# Mutations at the interface between a nanobody and a MazG-like protein

The target was a MazG-like family protein from Clostridium, possibly a single domain of it, and the binder was a 118-residue nanobody. Every structure and binding outcome described here was computed rather than measured.

Target sequence: MENNQDLKIMVDDIEMLLDGILLSGVSVTLGGTLREVNRLAVSCDKFGLKEGASMLFKLEEALKMKRHSLNFDLDEVVKILAVLGSYVSLIKDKMKKL

Starting nanobody: QVQLQESGGGLVQAGGSLRLSCAGSGRTISNFFAAWFRQAPGKEREFVSSIISNGGRIVYRDSVKGRFTIARDNAANAVYLQMNSLKPEDTAVYYCAALDIEKFELYWGQGTQVTVSS

Co-folded model of the target and the binder:
Amino acid sequence: MENNQDLKIMVDDIEMLLDGILLSGVSVTLGGTLREVNRLAVSCDKFGLKEGASMLFKLEEALKMKRHSLNFDLDEVVKILAVLGSYVSLIKDKMKKL
Amino acid sequence: QVQLQESGGGLVQAGGSLRLSCAGSGRTISNFFAAWFRQAPGKEREFVSSIISNGGRIVYRDSVKGRFTIARDNAANAVYLQMNSLKPEDTAVYYCAALDIEKFELYWGQGTQVTVSS
Repeated sequence: MENNQDLKIMVDDIEMLLDGILLSGVSVTLGGTLREVNRLAVSCDKFGLKEGASMLFKLEEALKMKRHSLNFDLDEVVKILAVLGSYVSLIKDKMKKL
Repeated sequence: QVQLQESGGGLVQAGGSLRLSCAGSGRTISNFFAAWFRQAPGKEREFVSSIISNGGRIVYRDSVKGRFTIARDNAANAVYLQMNSLKPEDTAVYYCAALDIEKFELYWGQGTQVTVSS
């Protein structure tokens, strides 16, 4: 079982990732960003955070479409970022009460 | 089923202030993710600021930190963007976006023009 410190680090990393994608205007996606999305999706899964993992995998797929010059869906990415942000905030609130 | 209407834009001299409002109708948006985006001519729509439904996390684009403040007024069913120390590069159409997290539905307003003269 992962300890509270490992969970906190993962949640902080997700939050930084989401902010970075949003602030870049969702128009600039680097290979490092895609690797970090995947890493955090896998980490969420290991922590049993199935909804978080699912959303991060969907985010990875949506951003790959942008990088490959496919039909990029800004609305879909904004939706995923917003839901992940709310999800992370809820987890952080629960962690404060521990 | 939700409509968003921006207001408060206009022409202002550099260094001036404007307050944008995003009023929700049809349903309350008090539990929605809310954000402001802007789009200058010939450019992609870019993120400005956001606030999540539980009031904990506010994000600002670096170029507007310290100058812009996002706020939510649940009684008015509205989200605001206070814009101070305006610069010509802030000139854009500003759009309000709000997401119903439960229905996974994103709504956009029609936009309000902000023009900052030097």

Residues are numbered sequentially along each chain, without an antibody numbering scheme. The starting nanobody lay against a largely helical surface. Its CDR3 residues Leu99, Ile101, Phe104 and Leu106 covered target Asp75, Val78, Lys79 and Val83, while Phe33 of CDR1 rested on target Ala82. In CDR2, Asn54 hydrogen-bonded to target Ser89, and Arg57 formed salt bridges with target Glu15 and Asp19. The framework contributed Phe37, Phe47 and Trp108.

Each mutant was made from the working design, the best so far, and only mutations that improved on it were carried forward.

## R57N

The binder bearing R57N was predicted to engage the target less tightly than the working design. Short, neutral asparagine only grazed target Glu15, Gly85 and Ser89. Losing arginine's salt bridges to target Glu15 and Asp19 probably explained the decline.

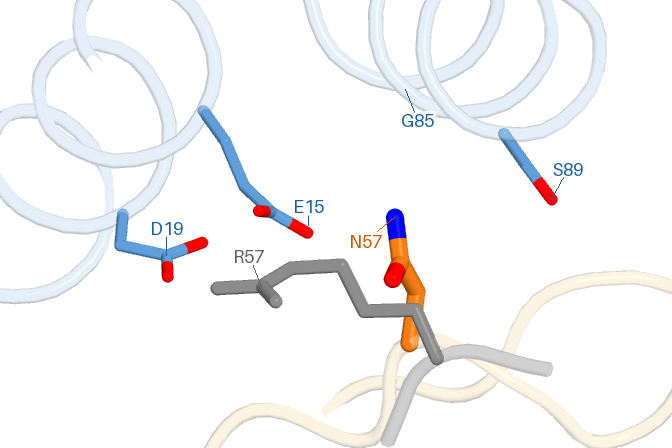
R57N near target Glu15, Asp19, Gly85 and Ser89, with the old side chain gray, the new one orange and target residues blue. Here and below, any dashes link polar atoms that lie close in one sampled model; some don't hold up in repeat predictions, and the text doesn't count them.

## T28S, I52F and G56N

The computed binding call for T28S, I52F and G56N was essentially no change. Binder positions 28 and 56 made no steady contact before or after. Phe52 packed on target Ala82 and Gly85, where isoleucine had only brushed Gly85 and Ser89. Binder Arg57, however, stopped packing on target Glu15, so gains and losses may have cancelled.

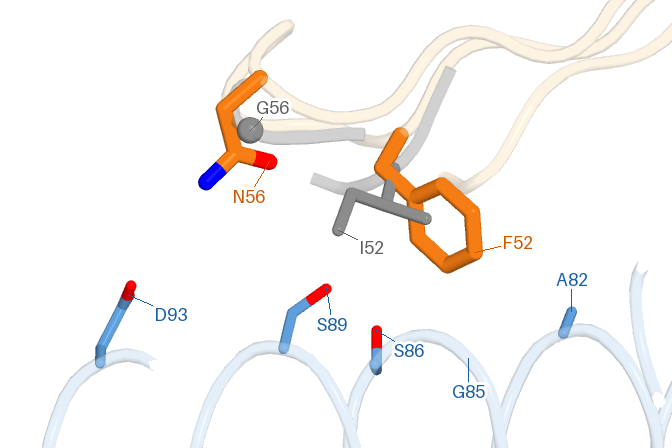
I52F and G56N near target Ala82, Gly85, Ser86 and Ser89.

## N54Y and L106Y

The N54Y, L106Y mutant showed reduced predicted binding. Tyr54 lost asparagine's hydrogen bond to target Ser89, and Tyr106 kept leucine's contacts with target Val78 and Lys79 but not Asp75. Neighboring CDR3 contacts also rearranged, and either mutation could have been responsible.

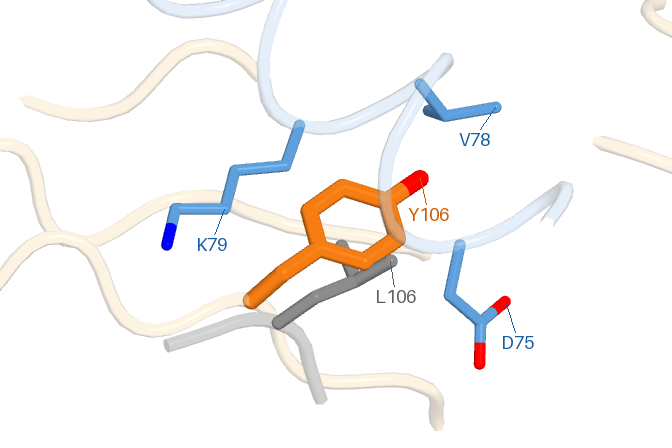
L106Y beside target Asp75, Val78 and Lys79.

## N54Y and L106Q

For N54Y with L106Q, the modelled verdict was strongly unfavorable. No reliable complex emerged. This mutant differed from the previous one only at binder position 106, suggesting that polar glutamine covered target Val78 and Lys79 less well than an aromatic ring.

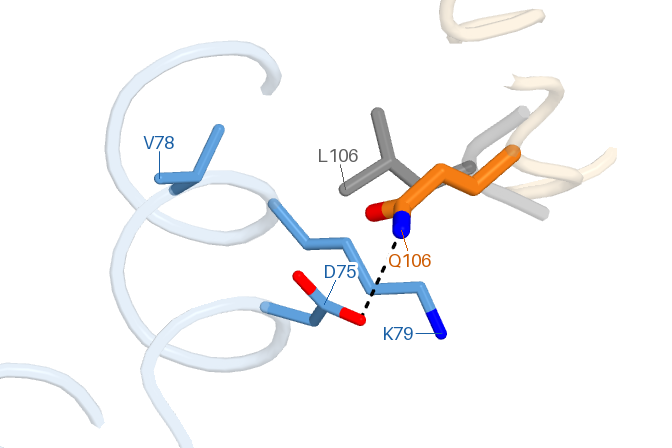
L106Q beside target Asp75, Val78 and Lys79.

## F33M

With F33M, the nanobody was expected to bind less tightly. Its placement became uncertain. The flat ring of Phe33 had lain on the small methyl group of target Ala82, a fit that flexible methionine may not have reproduced.

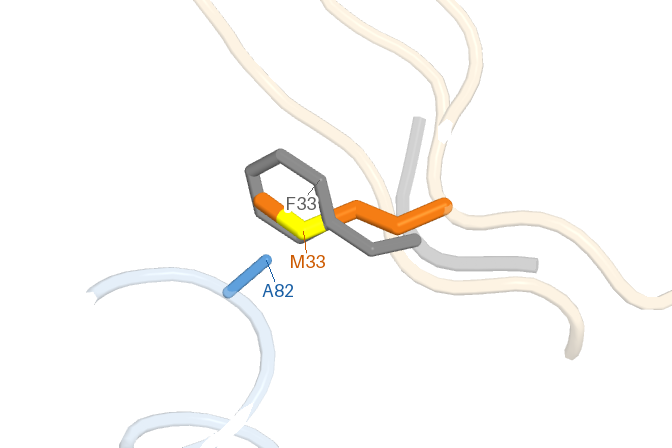
F33M beside target Ala82.

## L99D and F104Y

The predicted call for L99D with F104Y was a gain, and both mutations entered the working design. Asp99 kept leucine's contact with target Lys79 and added Ala82. Tyr104 still packed on target Lys79 and Val83, reached Met55 and Glu76, and traded a backbone hydrogen bond to Lys79 for a hydrogen bond to Glu76. Binder Phe47 also formed a backbone hydrogen bond with target Gly25. The broader contact plausibly helped, though neither mutation was tested alone.

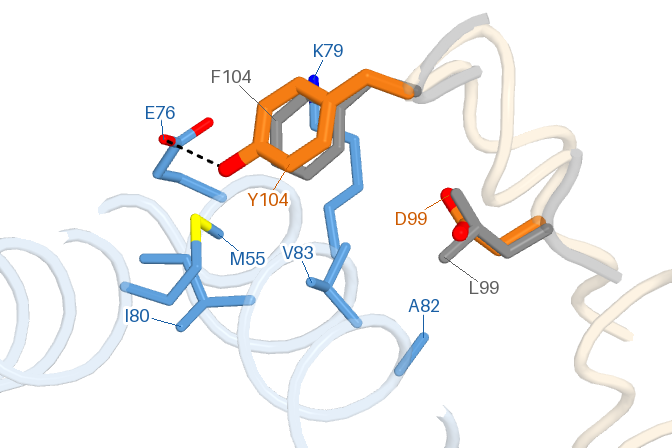
F104Y and L99D among target Met55, Glu76, Lys79, Ala82 and Val83.

## I52F, R57K and Y104T

The I52F, R57K, Y104T mutant showed greatly reduced computed binding. Lys57 preserved both salt bridges, and Phe52 packed as it had in the earlier neutral mutant. Suspicion therefore fell on small Thr104, which retained only target Lys79 from the tyrosine's broad footprint.

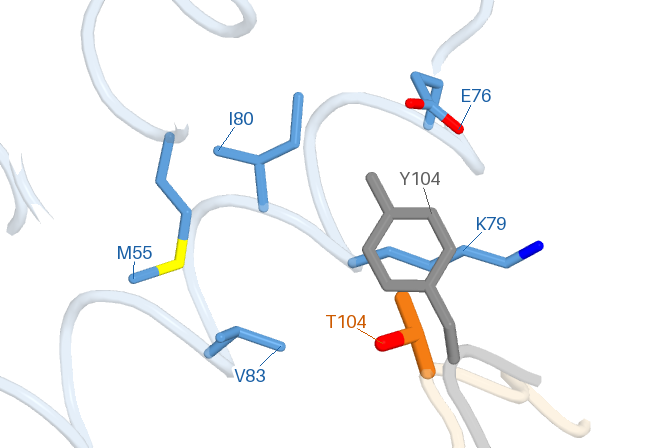
Y104T near target Met55, Glu76, Lys79 and Val83.

## I52M and R57N

The predicted verdict on I52M with R57N was markedly unfavorable. The binder shifted, and Met52 kept isoleucine's contact with target Ser86 but not Gly85. Asn57 again gave up the salt bridges to target Glu15 and Asp19, probably accounting for part of the loss.

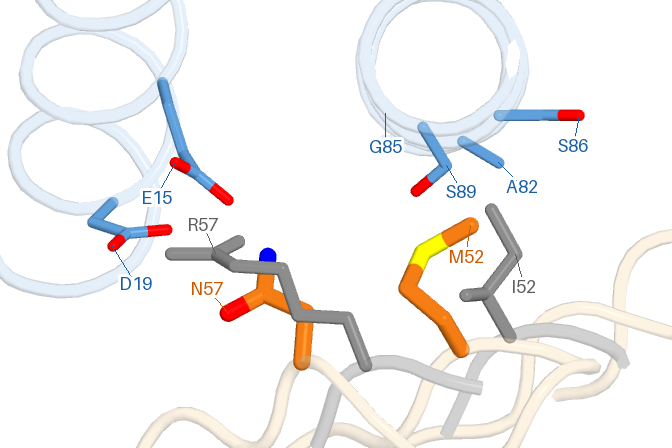
I52M and R57N near target Glu15, Asp19, Gly85 and Ser86.

## F33Q, I52M and Y104L

The binder bearing F33Q, I52M and Y104L was modelled as engaging far less tightly. It had no dependable pose to inspect. Removing the rings that covered target Ala82 and Val83 was a plausible cause, but the three effects could not be separated.

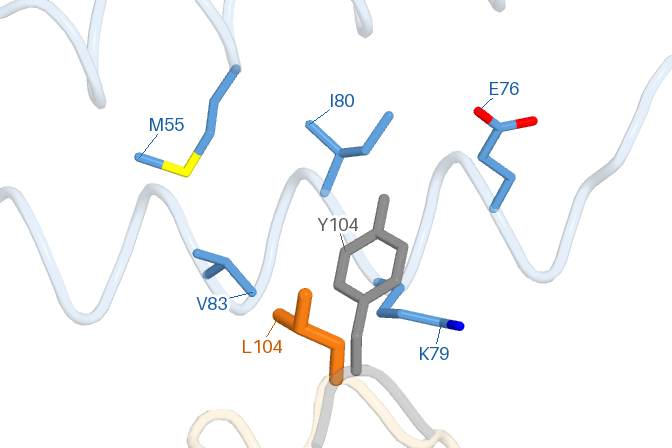
Y104L near target Met55, Glu76, Lys79 and Val83.

## D99K, I101V and L106S

The computed call for D99K, I101V and L106S was a large loss. The complex could not be modelled with confidence. Lys99 would have brought positive charge near target Lys79, Ser106 would have withdrawn nonpolar cover from target Val78, and Val101 trimmed a side chain lying on target Ala82 and Val83.

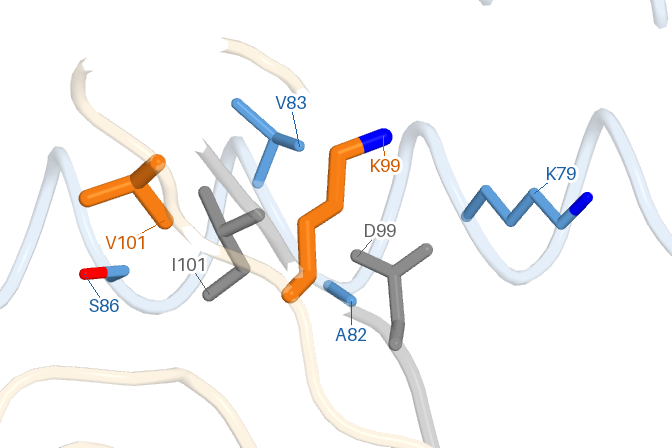
D99K and I101V near target Lys79, Ala82, Val83 and Ser86.

## R57N, E105Q and L106Q

The R57N, E105Q, L106Q mutant showed much weaker predicted binding. No trustworthy placement was found. Binder Glu105 had only skimmed target Lys79, so losing the Arg57 salt bridges and the Leu106 packing seemed the likelier explanation.

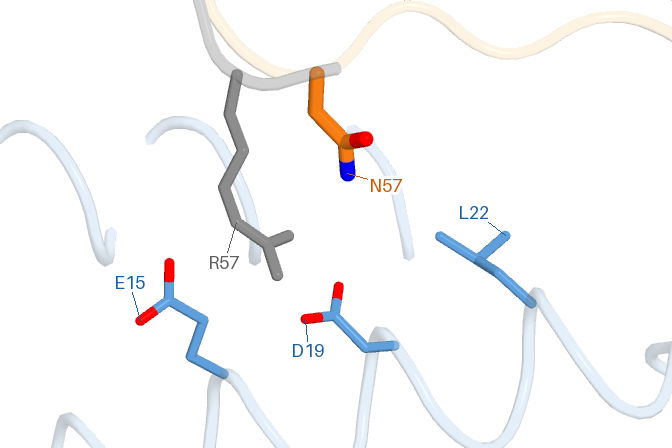
R57N near target Glu15, Asp19 and Leu22.

## I52W

For I52W, the modelled verdict was favorable, and the mutation joined the working design. Isoleucine had packed on target Gly85 and Ser86, whereas tryptophan lay over Ala82 and Gly85. Such small residues leave a shallow stretch of helix that a broad indole could plausibly fill. The binder also shifted, bringing its Phe32 onto target Ser86 and Leu90 and moving its Phe47 from target Gly25 to Leu23.

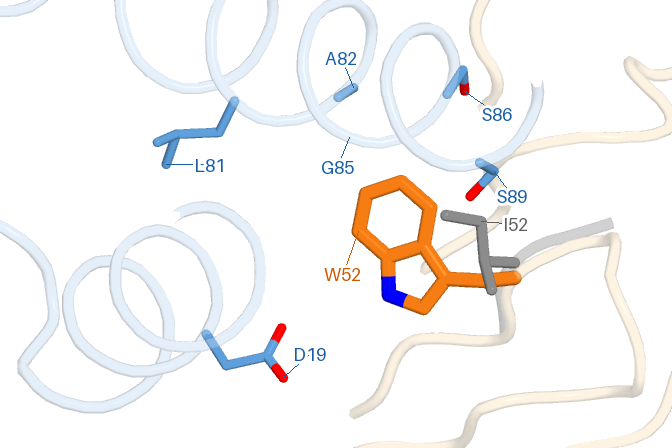
I52W near target Ala82, Gly85 and Ser86, with the old binder laid onto the new pose.

## F33R, N54I and E105K

With F33R, N54I and E105K, the nanobody was expected to bind far less tightly. Its pose was unresolved. Arg33 would have set a charge against nonpolar target Ala82, and Lys105 another near target Lys79, while Ile54 removed a polar group beside target Ser89. Any of these could have contributed.

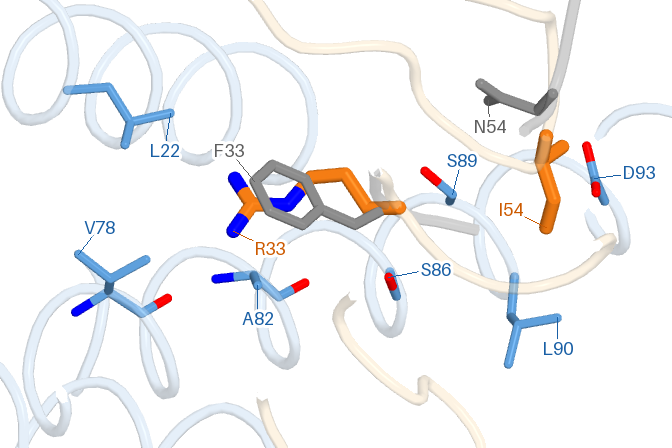
F33R and N54I near target Ala82, Ser86 and Ser89, with the mutant laid onto the earlier design's pose.

## N54K

The predicted call for N54K was no appreciable change. Lysine packed on target Leu90 where asparagine had packed on Ser89, suggesting that this CDR2 position could exchange one contact for another.

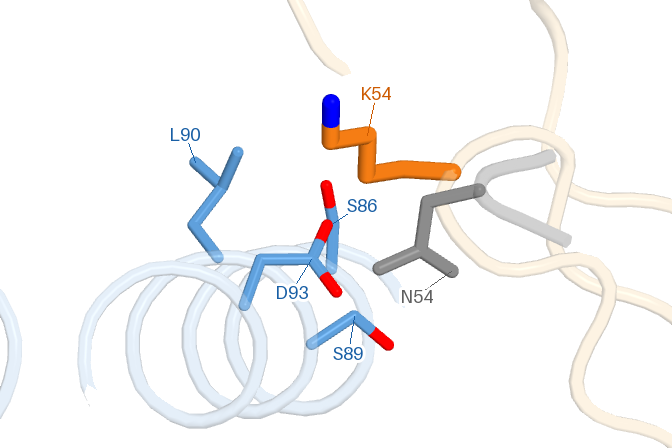
N54K near target Ser89 and Leu90, with the old binder laid onto the new pose.

## D99V, I101V and Y104F

The D99V, I101V, Y104F mutant showed improved computed binding and became the working design. Val99 gave up aspartate's hydrogen bond to target Ser86 and packed on Lys79 and Ala82. Val101 lay on target Ala82 and Val83, where isoleucine had touched Val83, Ser86 and Tyr87. Phe104 left target Met55 but added Glu76 and Ile80. As the pose shifted, binder Phe47 regained its backbone bond to target Gly25. A less polar CDR3 may have seated better beside Trp52, although no single mutation could be credited.

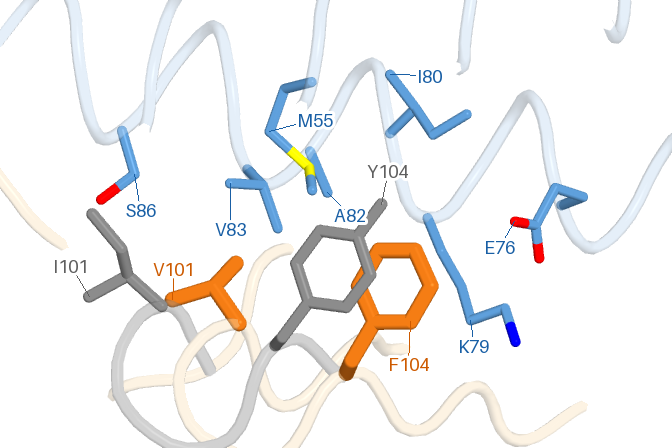
Y104F and I101V among target Glu76, Lys79, Ile80, Ala82 and Val83.

## F33M, V99P and L106W

The predicted verdict on F33M, V99P and L106W was heavily unfavorable. No convincing complex formed. F33M had already been detrimental alone, while proline may have distorted CDR3 and tryptophan may have crowded target Val78 and Lys79.

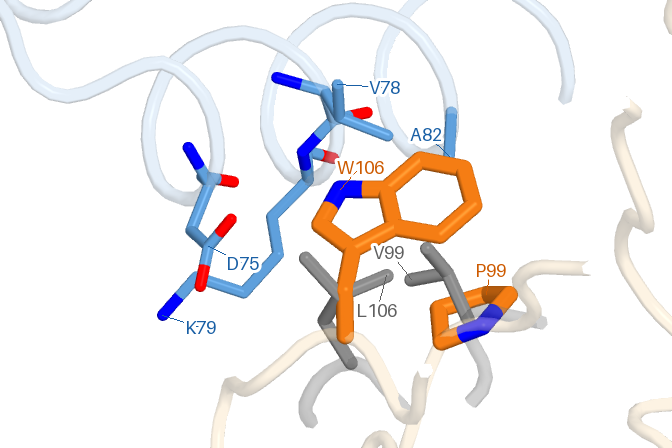
L106W and V99P near target Asp75, Val78, Lys79 and Ala82, with the mutant laid onto the earlier design's pose.

## S50R, R57L and L106A

The binder bearing S50R, R57L and L106A was predicted to engage much less tightly. Arg50, replacing a serine that grazed target Leu22, formed a salt bridge with Asp19. That apparently could not compensate for Leu57 losing all steady contact and Ala106 losing target Asp75 and Val78.

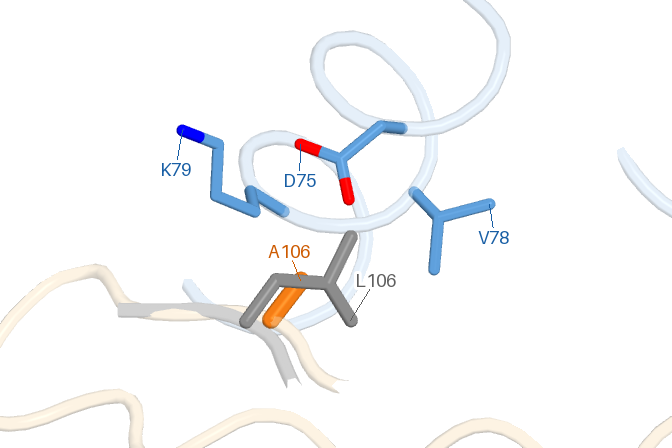
L106A beside target Asp75, Val78 and Lys79.

## N54D, V99T and L106G

The computed call for N54D, V99T and L106G was a large loss. Asp54 lost asparagine's hydrogen bonds to target Ser86, and Thr99 moved from target Lys79 and Ala82 to Val83 and Ser86. Gly106, lacking a side chain, scarcely touched the target. The binder shifted, perhaps because leucine no longer anchored it at target Val78.

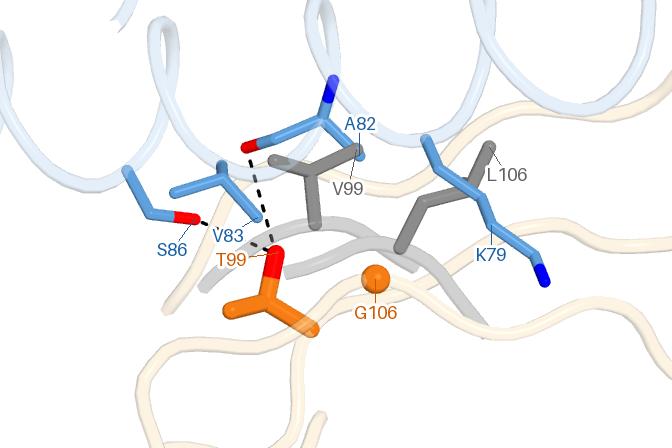
V99T and L106G near target Lys79, Ala82, Val83 and Ser86, with the old binder laid onto the new pose.

## The resulting design and the target's preferences

The best design was the D99V, I101V, Y104F mutant, with a confidently modelled interface and far better predicted binding than the start. Because position 104 had returned to phenylalanine, its net mutations were I52W, L99V and I101V.

Final nanobody: QVQLQESGGGLVQAGGSLRLSCAGSGRTISNFFAAWFRQAPGKEREFVSSIWSNGGRIVYRDSVKGRFTIARDNAANAVYLQMNSLKPEDTAVYYCAAVDVEKFELYWGQGTQVTVSS

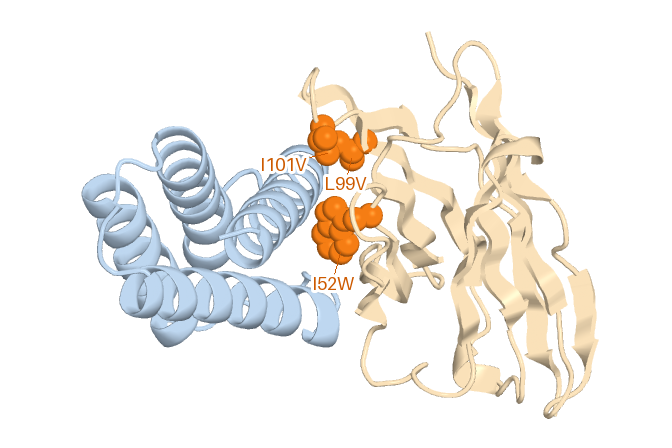
The final complex, with the target pale blue, the binder pale orange and side chains that differ from the start as orange spheres.

The predictions favored nonpolar cover along the target helix from Asp75 to Ser86. On the binder, this meant Phe33 over target Ala82, Trp52 over Ala82 and Gly85, compact valines at 99 and 101, an aromatic ring at 104 across Lys79 and Val83, and Leu106 on Val78. They also favored a long, positive side chain at binder position 57, facing target Glu15 and Asp19. Binder Phe47 held the target's Leu22 to Val26 segment, while position 54 accepted asparagine or lysine.

The clearest changes to avoid, each predicted to weaken binding on its own, were F33M and R57N. Replacing Leu106 or removing the ring at 104 also consistently accompanied predicted losses, although always in combination with other mutations.